The binder, a nanobody, covers a methionine-rich helical patch and a neighbouring strand on its target, an SCP2 domain-containing protein from Gammaproteobacteria.

Target sequence: MENNLDFTKDSILNRLETRVGSIDPIHGSINLIITDFANFHISDETGANHVDCNDKEADCTISVDLDIFKNIINKETTGMVAFMQGQLKVEGDMSYAMKLGELLN

Starting nanobody: QVKLEESGGGLVQAGGSLRLSCAASGRTSSIAASGWFRQTPGKERELVAAILYSGDLKHYADSVKGRFTISRDNAKSTVYLQMNSLKPEDTAVYYCAAVDGGRSPRYWGPGTQVTVSS

Structure prediction before any mutation:
Amino acid sequence: MENNLDFTKDSILNRLETRVGSIDPIHGSINLIITDFANFHISDETGANHVDCNDKEADCTISVDLDIFKNIINKETTGMVAFMQGQLKVEGDMSYAMKLGELLN
Amino acid sequence: QVKLEESGGGLVQAGGSLRLSCAASGRTSSIAASGWFRQTPGKERELVAAILYSGDLKHYADSVKGRFTISRDNAKSTVYLQMNSLKPEDTAVYYCAAVDGGRSPRYWGPGTQVTVSS
């Protein structure tokens, strides 16, 4: 229900914070850039997983347009399909891209 | 720059098998993932199978799960698609694709025809 209502910076941040709080520390960092919309940085630098809205360097940087991001969240496509179709740009350690996919599930 | 060439396509009877190969040359050490798409006339390319090189993660379209297997041989810079229990609806041009994990573009092969007769 809530996944189909509203895609705001605050709603996405809240979803990410909830999901990262429910898993073990990721032992690294992920920078998610939603083009012309928002940035989210996930790390466990402080000993626990934390999300902030800054564009910072990371072990893996993932860039995606908002429309594609919505399709992934709504399960209309998968991150793997989007990646192979050139709809995601992934820089750095791709193992963290799989971790992000689990968080966005 | 990466160049991809497919081989192994052809005509096969329903229920038969084919093995497609995708040989990569050029700057192949930067490839992070490879996969196979297929296309029938008038339709868009559909992802059939993919493999991420980190972690050996494999993905398959629902229509081919249990029948097709993707694999790779790093020493030969080659990715394979083993296609078993082929059906007439598997008839398509099969394209190999590779994705560089950096800022490089996606690469495509020229395609190989697979025709499955009933």

All structures and binding outcomes here are computed, not measured. Numbering is sequential along each chain, with no antibody scheme. Each round mutates the best nanobody so far, the incumbent, and is compared with it.

## Round 1

Q: Binder S34 and S54 graze target M84 and S95, while R103 forms a salt bridge with target E91. Is S34P/S54Q/R103L predicted to be deleterious?

A: Yes, deleterious. No reliable pose emerges. Leucine cannot keep the salt bridge, and proline may distort CDR1, but neither change is isolated.

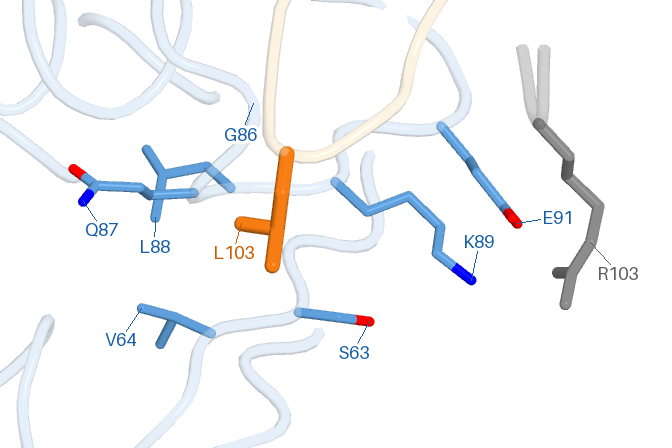
R103L overlaid on the earlier pose near target K89 and E91, with the old side chain gray, the new one orange and target residues blue. Each close-up shows one of several predicted models, with close polar atoms joined by dashes; the description keeps to bonds found in a majority of the models.

## Round 2

Q: Binder S104, in CDR3, has no steady target contact. Any predicted benefit from S104V?

A: None; it is a predicted liability in this design. The pose becomes uncertain, which the contacts do not explain.

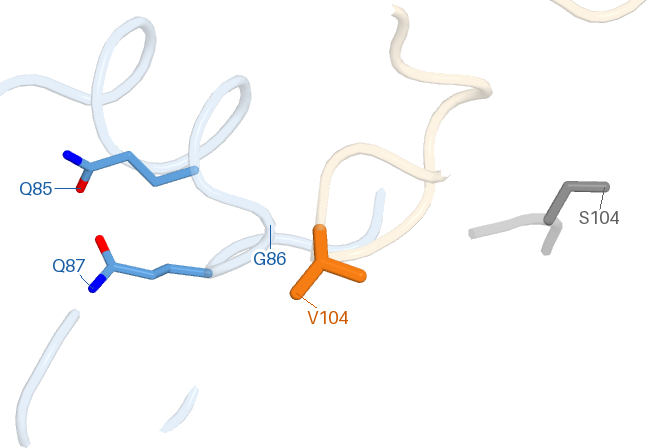
S104V overlaid on the earlier pose near target Q85, G86 and Q87.

## Round 3

Q: Binder A32 meets target M94, S34 brushes M84, L52 lies against M80, M94 and M98, and R103 pairs with E91. How does A32D/S34D/L52G/R103T alter the interaction?

A: The predicted interaction is diminished, with no dependable pose. Adding charges beside methionines while removing a leucine probably suits this oily patch poorly.

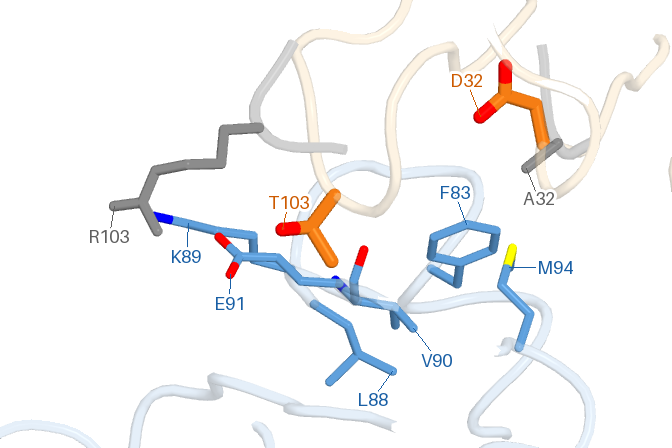
R103T and A32D overlaid on the earlier pose near target E91 and M94.

## Round 4

Q: Binder A50 touches target M80 and M84, G101 grazes V90, R103 pairs with E91, and R106 hydrogen-bonds to the Q85 backbone. Does A50D/G101F/R103N/R106L do anything to binding?

A: Yes, it weakens predicted binding, leaving the pose unresolved. Burying aspartate and losing both arginines' polar contacts are plausible costs.

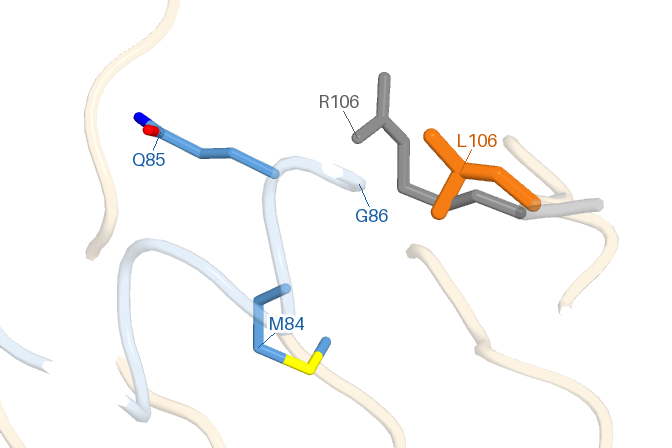
R106L overlaid on the earlier pose near target M84, Q85 and G86.

## Round 5

Q: Binder L52 meets target M80, M94 and M98, S54 skims S95, V99 contacts F83 and M84, and G102 has no steady partner. Is L52Y/S54I/V99A/G102L deleterious?

A: Yes, it is predicted to be, and the placement is uncertain. Tyrosine may crowd the methionines, while alanine may leave a gap over target F83.

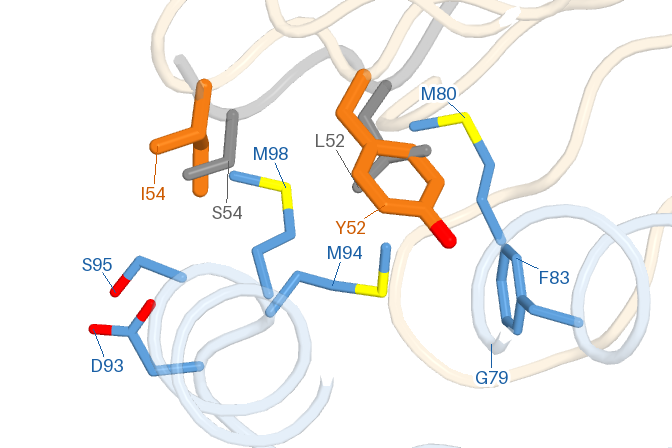
L52Y and S54I near target M80, M94, S95 and M98.

## Round 6

Q: In CDR2, binder S54 skims target S95, while G55 and K58 make no steady contact. Any benefit from S54L/G55N/K58T?

A: Yes, a large predicted benefit, and this becomes the incumbent. Binder L54 rests against target M94 and S95, N55 and T58 lightly touch M98 and M80, and H59 gains contact with V81. Wider hydrophobic coverage may explain the gain, though the mutations share the credit.

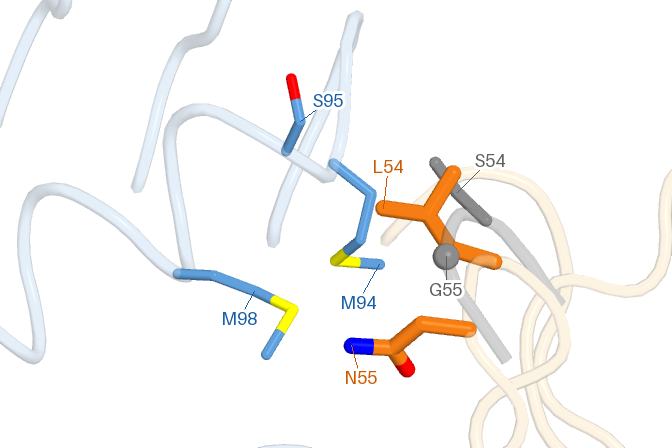
S54L and G55N near target M94, S95 and M98.

## Round 7

Q: Binder I51 grazes target M80, L52 meets M94 and M98, L57 contacts M80, and G102 now shares a backbone hydrogen bond with V90. How does I51P/L52F/L57W/G102F alter the interaction?

A: The modelled interaction is greatly diminished, and no trustworthy pose remains. The aromatic rings may be too bulky, and proline may disrupt the strand entering CDR2.

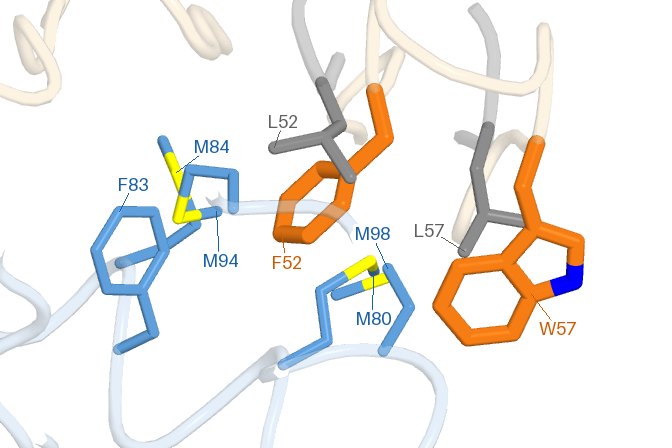
L52F and L57W near target M80, M94 and M98.

## Round 8

Q: Binder G101, in CDR3, brushes target V90, E91 and G92. Does G101T do anything to binding?

A: Yes, it strengthens predicted binding and is carried forward. Binder T101 lightly touches target V90, G92 and M94, while L52 loses contact with M94. Such light contacts explain little, but a small branched side chain may steady the loop.

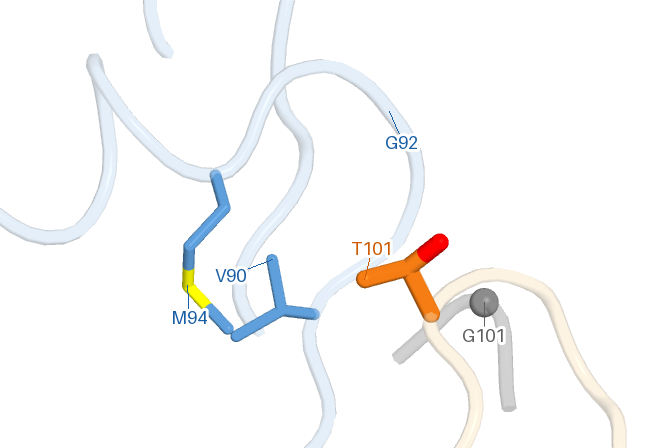
G101T near target V90, G92 and M94.

## Round 9

Q: Binder A50 sits against target M84, I51 grazes M80, and H59 covers M80 and V81. Is A50N/I51L/H59R deleterious?

A: Yes, severely so in the prediction, which finds no convincing pose. Asparagine and charged arginine probably fit this hydrophobic helix poorly.

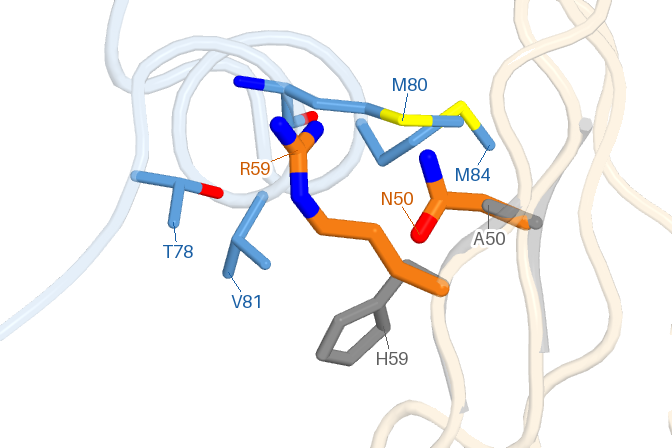
H59R and A50N overlaid on the earlier pose near target M80, V81 and M84.

## Round 10

Q: Binder S34 and N55 brush target M84 and M98, G102 hydrogen-bonds to the V90 backbone, and R103 pairs with E91. Any benefit from S34R/N55L/G102R/R103H?

A: None; it is a major predicted liability, without a reliable pose. Long, charged arginines may not fit where serine and glycine sat.

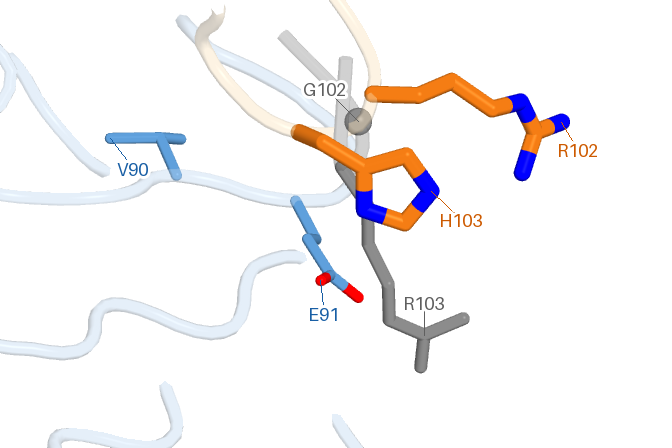
R103H and G102R near target V90 and E91.

## Round 11

Q: Binder L57 contacts target M80, while D56, S104 and P105 have no steady partners. How does D56G/L57A/S104V/P105V alter the interaction?

A: The predicted interaction is enhanced, giving a new incumbent. Binder V104 lies against target K89 and E91, A57 only grazes M80, and G56 and V105 make no steady contact. Binder A32 gains target M94, L54 gains M98, and L52 trades M98 for F83. The salt bridge from binder R103 disappears, so it seems dispensable here.

S104V alone hurt the starting design, so its effect may depend on context. Perhaps the neighbouring P105V lets CDR3 settle differently.

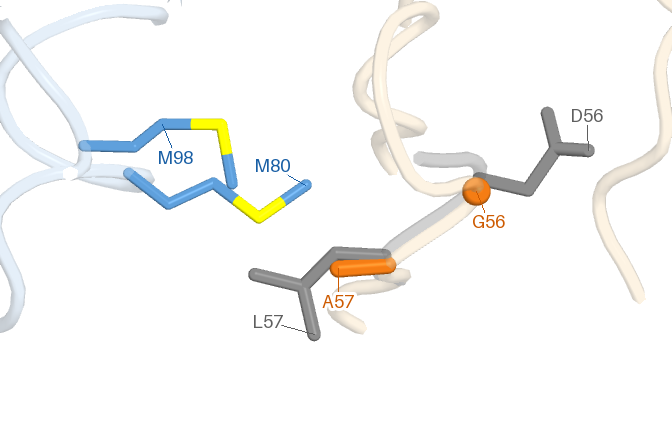
L57A and D56G near target M80 and M98.

## Round 12

Q: Binder A50 rests on target M84, while I51 and D100 skim M80 and V90. Does A50S/I51T/D100L do anything to binding?

A: Yes, it weakens predicted binding sharply. Binder S50 and T51 keep their predecessors' contacts, and L100 grazes target F83. Binder G102 regains its backbone bond with target V90, but T101 loses its packing there and R106 loses a hydrogen bond to the M84 backbone. Added polarity beside the methionines or a shifted CDR3 could be responsible.

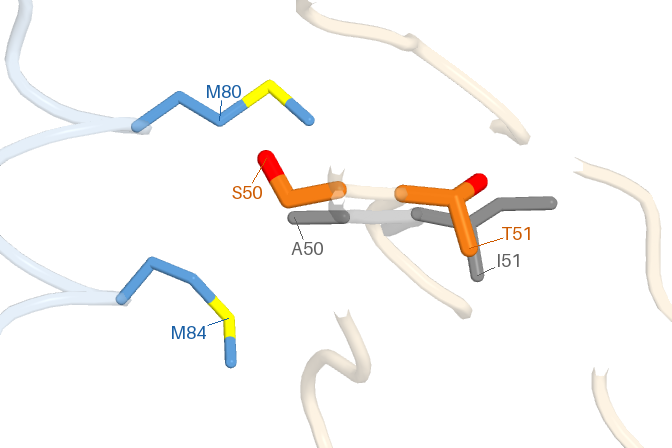
A50S and I51T near target M80 and M84.

## Round 13

Q: Binder G35 and I51 brush target M84 and M80, L52 meets M80 and F83, and R106 hydrogen-bonds to the M84 and Q85 backbone. Is G35K/I51W/L52N/R106K deleterious?

A: Yes, strongly deleterious in the model, and the pose is doubtful. Lysine at 35 and asparagine at 52 put polar groups beside hydrophobic target residues, a likely penalty.

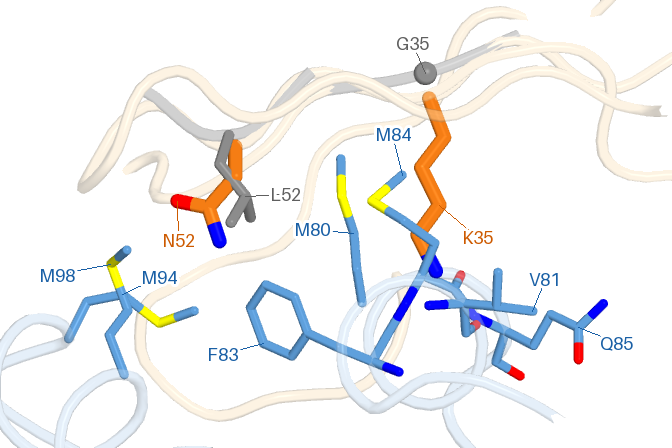
L52N and G35K overlaid on the earlier pose near target M80, F83 and M84.

## Round 14

Q: Binder A32 touches target M94, D100 skims V90, and V104 lies against K89 and E91. Any benefit from A32V/D100N/V104F?

A: None; it is a predicted liability. Binder V32 meets target F83 instead of M94, N100 grazes F83, and F104 keeps only K89. Binder G102 regains its backbone bond with target V90, but L52 loses F83. The larger side chains may disturb the fit.

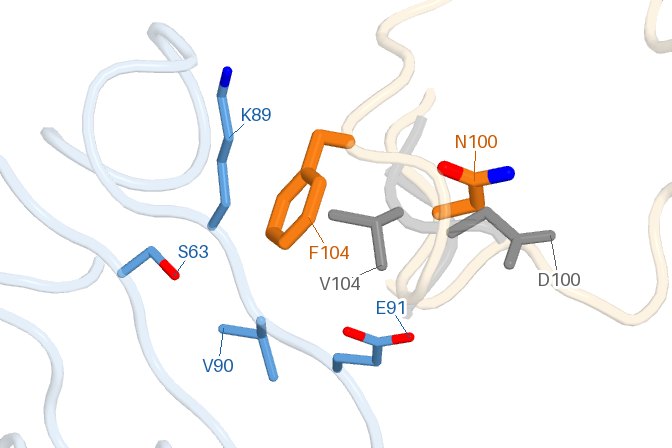
V104F and D100N near target K89, V90 and E91.

## Round 15

Q: Binder Y53, in CDR2, makes no steady target contact. How does Y53I alter the interaction?

A: It leaves the predicted interaction essentially unaltered, and the incumbent stays. Binder I53 also finds no partner, which probably explains the tolerance, although L52 loses contact with target F83.

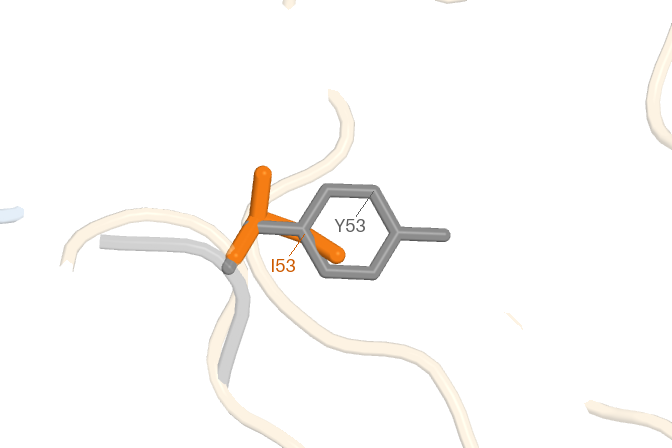
Y53I, with no target residue close enough to be drawn.

## Round 16

Q: Binder A32 touches target M94, and I51 and A97 graze M80 and M84. Binder T101 now nestles against target F83 and V90 and hydrogen-bonds to the G92 backbone. Does A32M/I51V/A97F/T101F do anything to binding?

A: Yes, it greatly weakens predicted binding, leaving no credible pose. Phenylalanine lacks threonine's hydrogen-bonding hydroxyl, and the added bulk may crowd the interface.

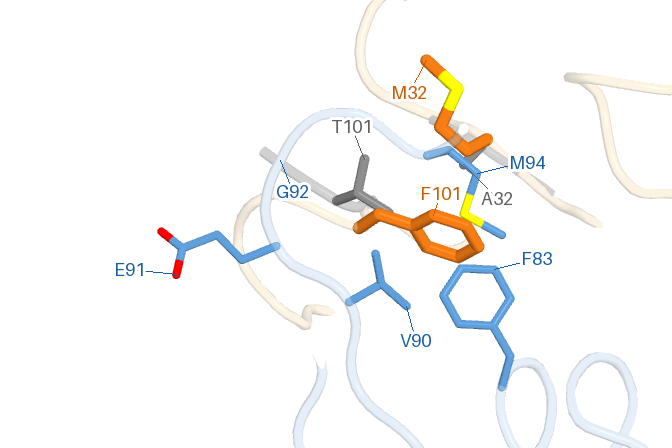
T101F and A32M overlaid on the earlier pose near target F83, V90, G92 and M94.

## Round 17

Q: Binder A32 and N55 rest against target M94 and M98, while D100 skims V90. Is A32M/N55W/D100W deleterious?

A: Yes, it is predicted to be very deleterious, and the placement is unreliable. Every replacement is larger, so crowding is plausible, though no single cause is isolated.

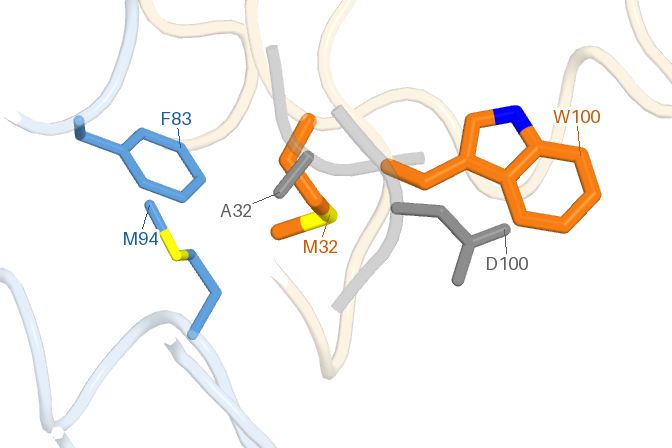
A32M and D100W near target F83 and M94.

## What the target wants

The best design comes from round 11 and carries S54L/G55N/D56G/L57A/K58T/G101T/S104V/P105V. Its interface is confidently modelled, and its predicted binding is far better than the starting nanobody's.

Final nanobody: QVKLEESGGGLVQAGGSLRLSCAASGRTSSIAASGWFRQTPGKERELVAAILYLNGATHYADSVKGRFTISRDNAKSTVYLQMNSLKPEDTAVYYCAAVDTGRVVRYWGPGTQVTVSS

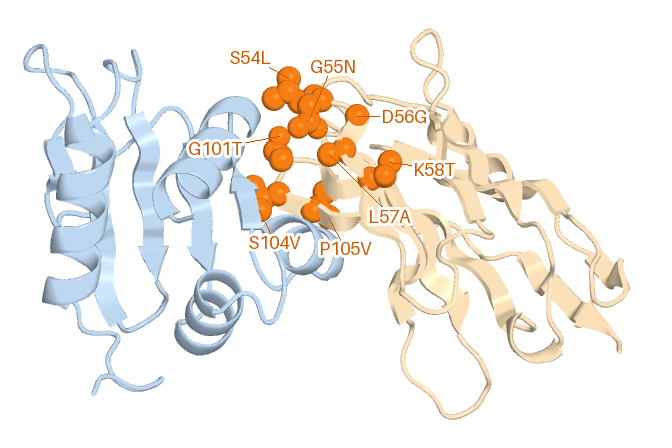
The final complex, with the target pale blue, the binder pale orange and side chains that differ from the start as orange spheres.

The predictions favor close, mostly hydrophobic coverage of target M80, V81, F83 and M84. Binder A33, A50, L52 and V99 supply small or medium aliphatic side chains, supported by H59 and framework residues F37 and L47. Over target M94, S95 and M98, they favor a small A32, an aliphatic L54 and the modestly sized N55.

Along the target strand, they favor compact branched residues. Binder T101, the only individually demonstrated predicted gain, contacts target F83 and V90 and hydrogen-bonds to G92. Binder V104 lies against target K89 and E91, though it appears helpful only in context. Binder R106 supplies hydrogen bonds to the backbone of target M84 and Q85, whereas the salt bridge to E91 appears optional.

The predictions disfavor new charged or polar groups at binder 32, 34, 35, 50 and 52, and extra bulk at 32, 52 and 100 to 102. These warnings come from combined mutations, so each position's share remains uncertain.